# A nanobody against a DUF2811 domain protein

## The starting interface

The starting design was a 118-residue nanobody (VHH) set against a largely helical surface of a DUF2811 domain-containing protein from Nostocaceae. All structures here were computed, and every verdict on binding is a prediction from a modeled interface, not a measurement.

Target sequence: MNSTQNIFTTLPETLHQSLNTYLEKHPDWDEHRLITAAISLFLLQNADGDRGVSQVYLETLFRCG

Starting nanobody: QVKLEESGGGLVQAGGSLRLSCAASGRTFDLDVMGWFRQTPGKERELVAAIILFLGILHYADSVKGRFTISRDNAKSTVYLQMNSLKPEDTAVYYCAAWDLEELKQYWGPGTQVTVSS

Predicted starting complex, target first:
């Protein structure tokens, strides 16, 4: 089982509105999946070889479970 | 639309080797990830190995690291899984998987059985 951690933050209103519009159009996505994929991809593009991040990214894309 | 087709599965003795192939056909230009998952009855599919194509990153599950090698042939949109030092616990249905970055959709092959006898 994978542990999770909560974070609290705010988003600029226009970004939050765009996110909600996207999620309404794409029911196979939810906020957790989208944010997890985006953050993991950013880290993979900008960080040295973190295998934990690549595992999260791949499992988030393929929704194993 | 993308279609994935696996080949190369079968029965092998423990310690042996198999090479799986997955051919992708259709609109394959936007595939960002190709890889392999496996599933035993009553369990969820588990990630075995994958290539994040545009980053050039290879990923392996801890249980197969050092024994399995993933590779690709860009000219044919084909991914391979070389499986060495096979163990009975590697017995599973192996599924090819792909992620389309444009459609934001996952694709799966029908699966190929790998059976490792003791």
């Amino acid at each position: 089982m994978n542990s999770t951690q909560n974070i609290f933050t705010t988003l600029p209103e226009t970004l939050h509105q765009s996110l909600n519009t996207y999620l309404e159009k794409h029911p196979d996505w939810d906020e957790h999946r989208l944010i997890t994929a985006a953050i993991s991809l950013f880290l993979l593009q900008n960080a040295d070889g973190d295998r934990g991040v690549s595992q999260v990214y791949l499992e988030t894309l393929f929704r194993c479970g | 639309q993308v279609k994935l087709e696996e080949s190369g599965g079968g029965l092998v003795q423990a310690g042996g080797s198999l090479r799986l192939s997955c051919a992708a056909s259709g609109r394959t230009f936007d595939l960002d990830v190709m890889g392999w998952f496996r599933q035993t009855p009553g369990k969820e599919r588990e990630l075995v190995a994958a290539i994040i194509l545009f980053l050039g990153i290879l990923h392996y599950a801890d249980s197969v690291k050092g024994r399995f090698t993933i590779s690709r042939d860009n000219a044919k949109s084909t991914v391979y899984l070389q499986m060495n030092s096979l163990k009975p616990e590697d017995t599973a249905v192996y599924y090819c998987a792909a992620w389309d970055l444009e459609e934001l959709k996952q694709y799966w092959g029908p699966g190929t059985q790998v059976t490792v006898s003791s």

Numbering runs sequentially along each chain rather than by an antibody scheme, and all replacements were in the binder.

The target's Phe62 lay among the binder's Val33, Phe37, Ala97, Trp99, Gln106 and Trp108. The target's Leu58 met the binder's Val33, Leu47 and the CDR2 residues Ala50, Ile52 and His59. Further out, binder Leu55 and Ile57 rested on target Gln45 and Leu44, respectively, and framework Asp62 formed a salt bridge with target Arg51.

## CDR2 and the middle of CDR3

Assessed first, Ala50Tyr/Ile57Val/His59Tyr was predicted to underperform the start by a wide margin. Ala50 and His59 had both touched target Leu58, His59 had hydrogen-bonded to target Ser54, and Ile57 had met target Leu44. The variant could not be placed reliably. The tyrosines may have crowded the target helix, though neither was tested alone.

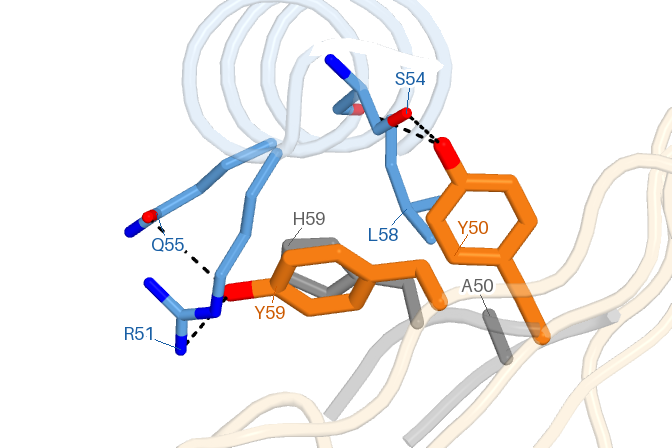
His59Tyr and Ala50Tyr near target Arg51, Ser54, Gln55 and Leu58, with old side chains gray, new ones orange and target residues blue. Each close-up shows one of several predicted models, with close polar atoms joined by dashes; the discussion ignores those that don't recur across predictions.

Phe54Trp/Leu101Gln/Leu104Lys was favorable for predicted binding and became the best design so far. In CDR3, position 104 shifted from target Tyr22 to Trp29, whose ring can accommodate a lysine's long aliphatic stem. Gln101 grazed target Tyr57, whereas leucine had made no lasting contact, and neither residue at 54 engaged the target consistently. No single replacement could be credited.

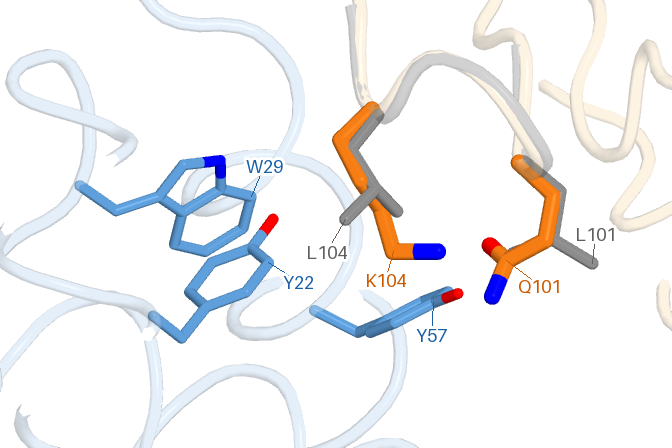
Leu104Lys and Leu101Gln with target Tyr22, Trp29 and Tyr57.

Relative to the best design so far, Ala50Asn/Ile52Pro/Leu55Gly made the modeled interaction much weaker, and no dependable pose emerged. The original CDR2 side chains had covered target Leu58, Tyr57 and Gln45. Stripping away nonpolar surface while changing backbone flexibility probably undermined the loop.

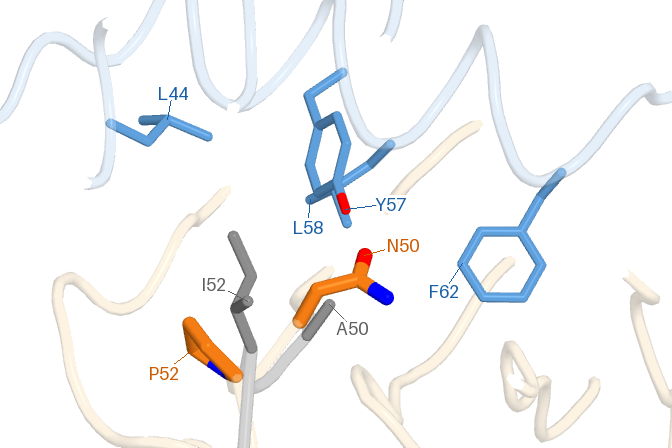
Ala50Asn and Ile52Pro with target Leu44, Tyr57, Leu58 and Phe62.

With Ile52Val/Ile57Phe/Lys104Arg, predicted affinity was lowered. The shorter Val52 lost target Tyr57 and only brushed Leu58, and Arg104 skimmed target Tyr22 and Trp29 where lysine had settled against Trp29. Phe57 kept target Leu44 and added Ser54, apparently too little to offset the looser packing.

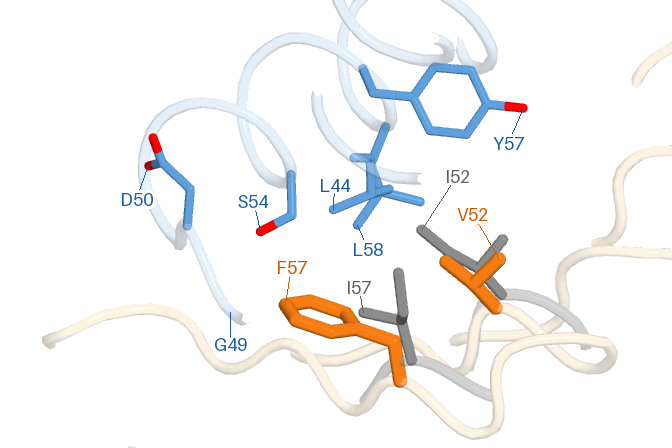
Ile57Phe and Ile52Val with target Leu44, Ser54, Tyr57 and Leu58.

## Around the target's Phe62 and Leu58

Ala97Gly, at the base of CDR3, was predicted to perform like the best design so far and was not kept. Alanine had rested on target Phe62, while glycine hardly reached it. The methyl group evidently contributed little.

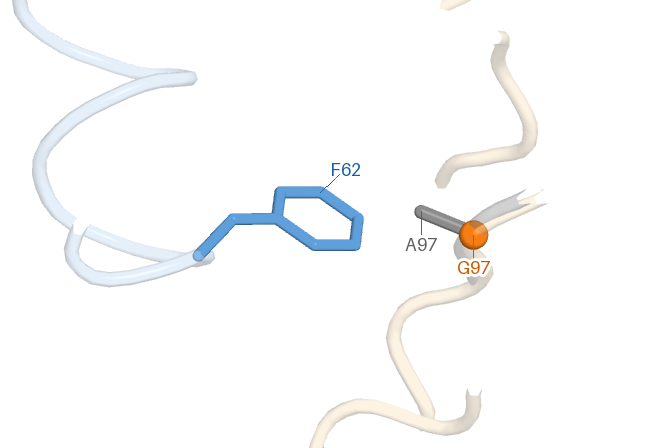
Ala97Gly beside target Phe62.

Ile52Gly/Leu55Pro/Ala97Asp was strongly unfavorable for predicted binding, and its placement was uncertain. It removed the side chains lying on target Tyr57, Leu58 and Gln45, and put a carboxylate where alanine had faced target Phe62. Either lost packing or a buried charge could have been responsible.

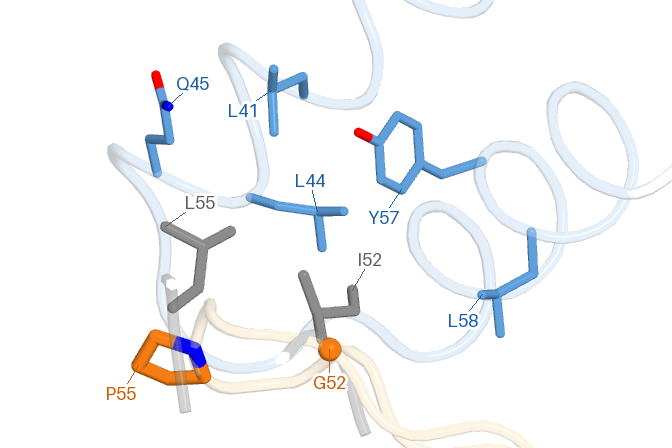
Ile52Gly and Leu55Pro with target Leu41, Leu44, Gln45, Tyr57 and Leu58.

Compared with the best design so far, Ala97Thr/Ala98Gly/Lys104Arg made the computed interaction weaker. Thr97 still met target Phe62, and position 98 remained at its fringe. Arg104 again traded lysine's packing on target Trp29 for glancing contact with Tyr22 and Trp29. That repetition cast suspicion on arginine without isolating it.

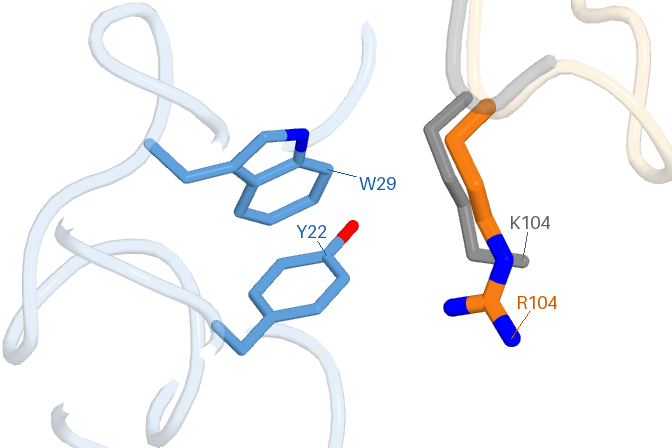
Lys104Arg with target Tyr22 and Trp29.

Next, Ile52Tyr/Ala97Leu/Trp99Met lowered the expected affinity. Tyr52 kept target Tyr57 and Leu58, reached Leu44 and hydrogen-bonded to Ser54, while Leu97 stayed on target Phe62. However, Met99 lost the tryptophan's contact with target Trp29, binder Ile57 left target Leu44, and binder Val33 left target Leu58. New hydrogen bonds did not guarantee a better interface.

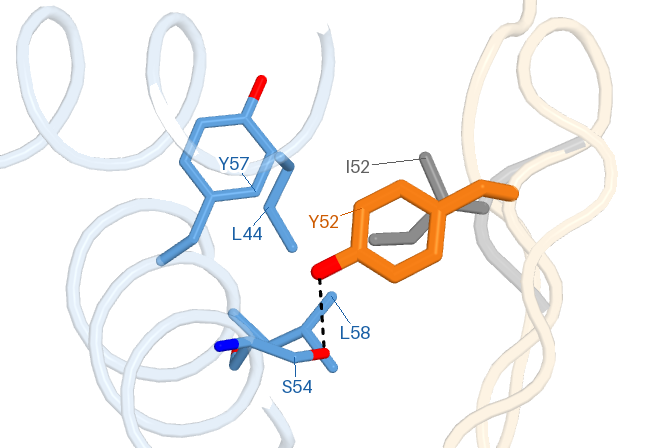
Ile52Tyr with target Leu44, Ser54, Tyr57 and Leu58.

## The CDR2 loop and the target's Trp29

Ile52Met/Gly56Arg/Leu58Ile was predicted to outperform the best design so far and took its place. Met52 covered target Tyr57 and Leu58 as isoleucine had, and binder positions 56 and 58 made no persistent contact before or after. Binder Leu55 gained target Leu41 and binder Leu47 gained target Gln55, although Val33 slipped off target Leu58. This suggested a subtle reseating of CDR2, attributable only to the set.

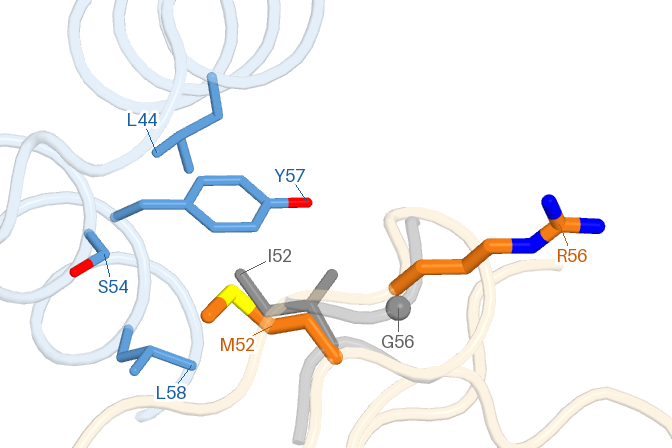
Ile52Met and Gly56Arg with target Leu44, Ser54, Tyr57 and Leu58.

Trp99Phe, in CDR3, was favorable for modeled binding and was carried forward. Phenylalanine retained the packing against target Trp29, Leu61 and Phe62. In addition, binder Gln101 now hydrogen-bonded to target Tyr57, and binder Lys104 formed a backbone hydrogen bond with target Trp29. The smaller ring plausibly let the loop settle into a better position.

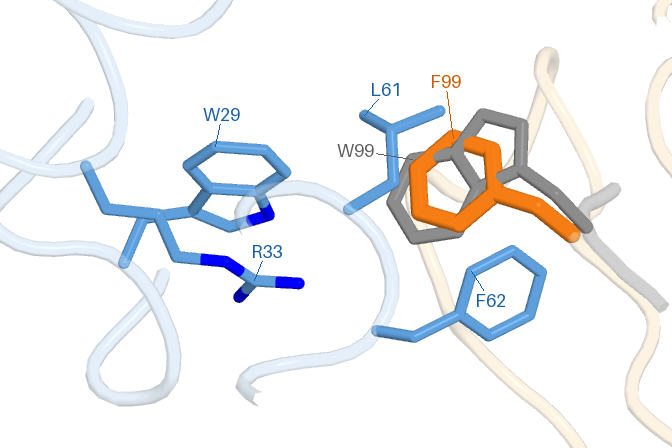
Trp99Phe with target Trp29, Arg33, Leu61 and Phe62.

Against this new best design, Leu55Tyr/Ile57Pro/Ala98Asp made the predicted interaction weaker. Leu55 had spanned target Leu41, Leu44 and Gln45. Tyrosine kept Leu44 but turned toward target Gly49 and the Asp50 backbone, while binder Trp54 moved onto the patch leucine had covered. Pro57 lost target Leu44, Asp98 remained peripheral, and Gln101's hydrogen bond disappeared. The rearranged loop seemed a poorer fit.

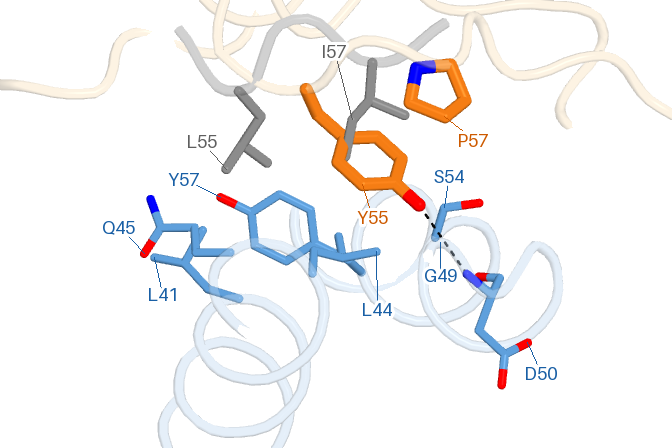
Leu55Tyr and Ile57Pro with target Leu41, Leu44, Gln45, Gly49 and Asp50.

With Met52Ile/Leu55Arg/Lys104Met, computed affinity fell sharply. Ile52 and Met104 preserved their predecessors' contacts. Arg55 hydrogen-bonded to the backbone of target Leu44 and Gln45 but gave up packing on both Leu41 and Leu44. Binder Trp54 moved onto target Leu41 and Gln45, and binder Leu47 left target Gln55. A charge on this leucine-rich patch was a likely, though unproven, cause.

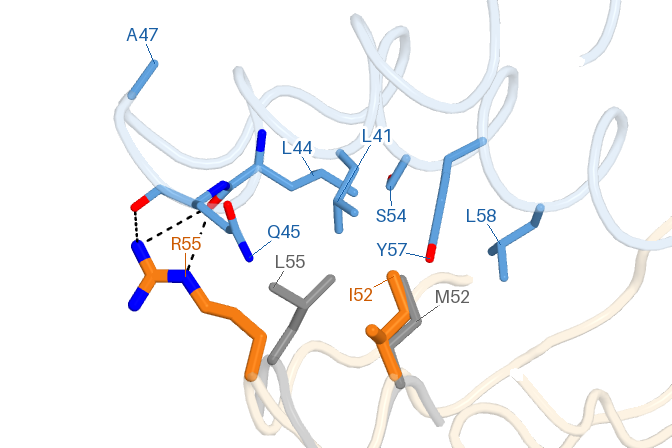
Leu55Arg and Met52Ile with target Leu41, Leu44, Gln45, Tyr57 and Leu58.

## The base of CDR3 and its neighbors

Ala97Tyr was predicted to fall far short of the best design so far. Tyrosine kept target Phe62 and added packing and a hydrogen bond to the backbone at Leu61. Yet binder Val33 and Phe99 both lost Phe62, even as framework Arg45 gained it. The large ring appeared to disrupt the pocket it had entered.

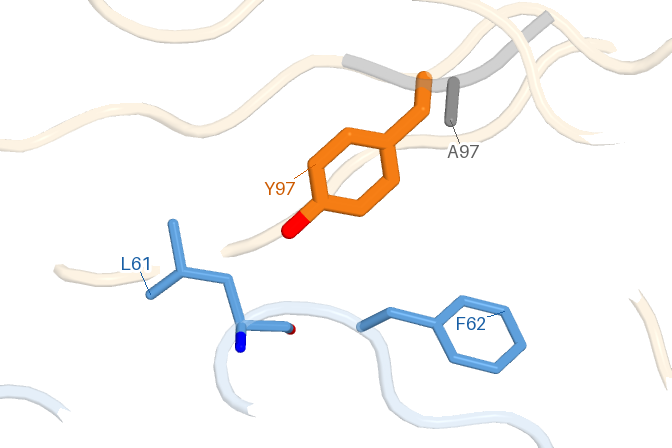
Ala97Tyr with target Leu61 and Phe62.

Ala97Met/Ala98Asn/Gln106His was highly unfavorable for predicted binding. Positions 97 and 98 kept their relationships with target Phe62. His106 stayed on target Phe62 and Arg63 but exchanged glutamine's hydrogen bond to Arg33 for one to the Leu61 backbone, and Gln101 lost its bond to target Tyr57. Crowding at 97 was plausible, but the contacts did not fully explain so large a drop.

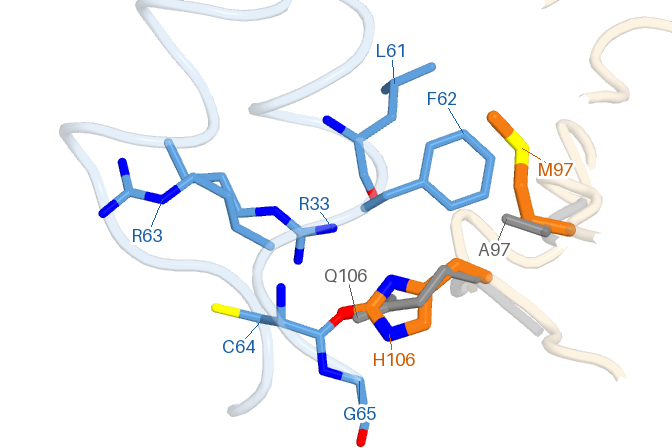
Gln106His and Ala97Met with target Arg33, Leu61, Phe62 and Arg63.

Relative to the best design so far, His59Gln made the modeled interaction neither stronger nor weaker, so histidine stayed. At this CDR2 position, glutamine kept target Leu58, lost Gln55, and hydrogen-bonded to Arg51 instead of Ser54. One polar arrangement apparently served as well as the other.

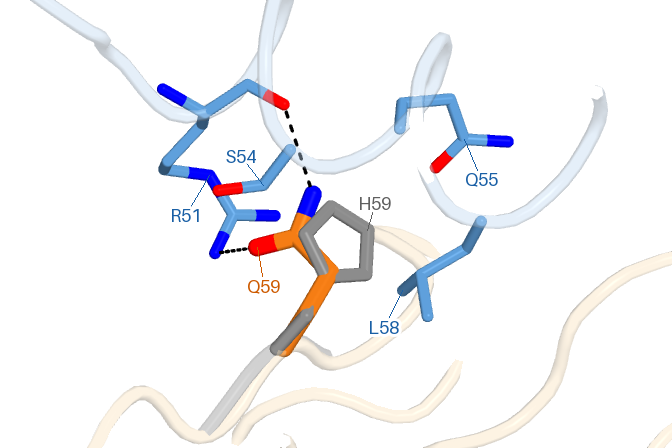
His59Gln with target Arg51, Ser54, Gln55 and Leu58.

Phe99Met lowered predicted affinity greatly. Methionine still touched target Leu61 and Phe62 but, as in the earlier Met99 variant, missed Trp29. The hydrogen bonds from binder Gln101 and Lys104 also vanished. This lone replacement suggested that an aromatic ring was needed to bridge target Trp29 and Phe62.

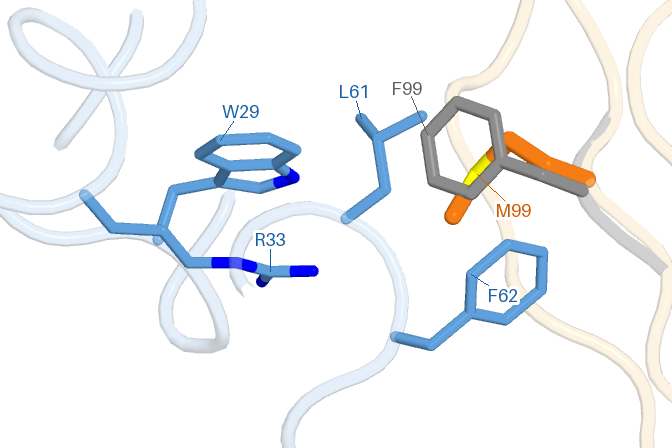
Phe99Met with target Trp29, Arg33, Leu61 and Phe62.

Leu55Ile/Phe99Trp/Tyr107Asn was predicted to underperform the best design so far. Ile55 and Trp99 kept the same target partners, and position 107 had no regular contact either way. The Gln101 and Lys104 hydrogen bonds were lost, reversing what Trp99Phe had gained and pointing to the larger ring.

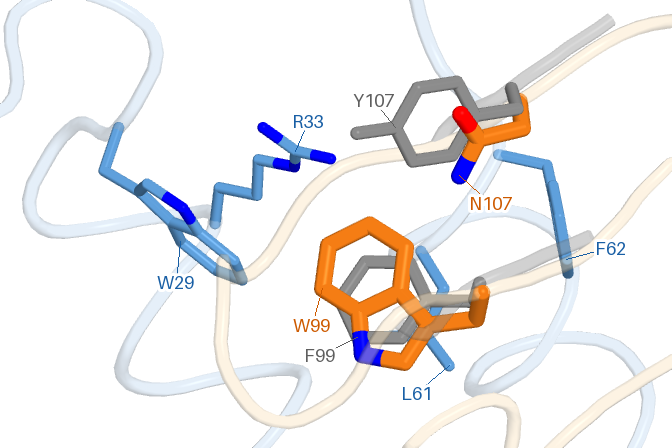
Phe99Trp and Tyr107Asn with target Trp29, Arg33, Leu61 and Phe62.

Val33Asn/Leu55Phe/Ala98Pro was very unfavorable for predicted binding and left no trustworthy pose. CDR1's Val33 had lain against target Phe62, Ala98 at its edge, and Leu55 across target Leu41, Leu44 and Gln45. A polar group in the pocket, a bulkier CDR2 residue or a proline distorting CDR3 could each have contributed.

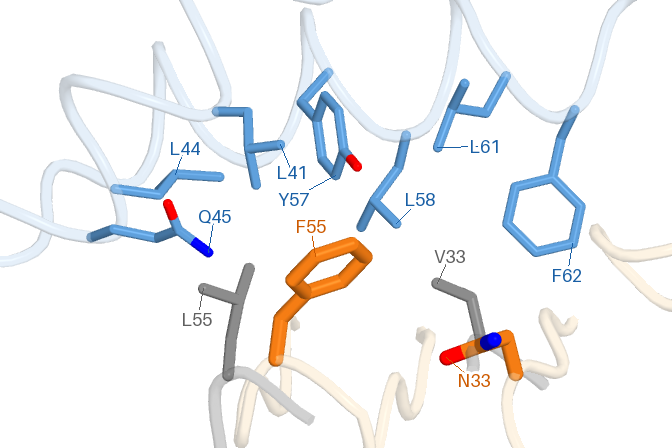
Leu55Phe and Val33Asn with target Leu41, Leu44, Gln45 and Phe62.

## The assembled interface

The best design overall combined Phe54Trp/Leu101Gln/Leu104Lys, Ile52Met/Gly56Arg/Leu58Ile and Trp99Phe. It was predicted to bind far better than the start, with a confidently modeled interface.

Final nanobody: QVKLEESGGGLVQAGGSLRLSCAASGRTFDLDVMGWFRQTPGKERELVAAIMLWLRIIHYADSVKGRFTISRDNAKSTVYLQMNSLKPEDTAVYYCAAFDQEEKKQYWGPGTQVTVSS

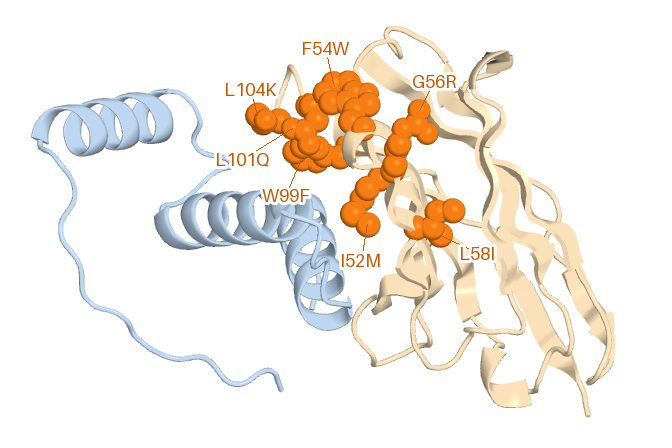
The final complex, with the target pale blue, the binder pale orange and side chains that differ from the start as orange spheres.

## What this target wants

The predictions favored a nonpolar pocket around target Phe62, lined by binder Val33, Phe37, Phe99 and Trp108, with a small residue at 97. Position 99 gave the clearest lesson: phenylalanine beat both tryptophan and methionine, reaching target Trp29 while leaving the Gln101 and Lys104 hydrogen bonds in place.

Along CDR2, they favored aliphatic side chains: Ala50 and Met52 over target Leu58, and Leu55 and Ile57 at the target's Leu41 and Leu44 patch. This evidence came from combined replacements and was less certain. Position 59 accepted histidine or glutamine. Binder Asp62's salt bridge to target Arg51 was retained but never tested.

The predictions argued against bulk at 97 and methionine at 99 and, more tentatively, against arginine at 55 or 104 and proline or glycine at CDR2's contact positions. Extra hydrogen bonds were not favored when they came at the expense of packing.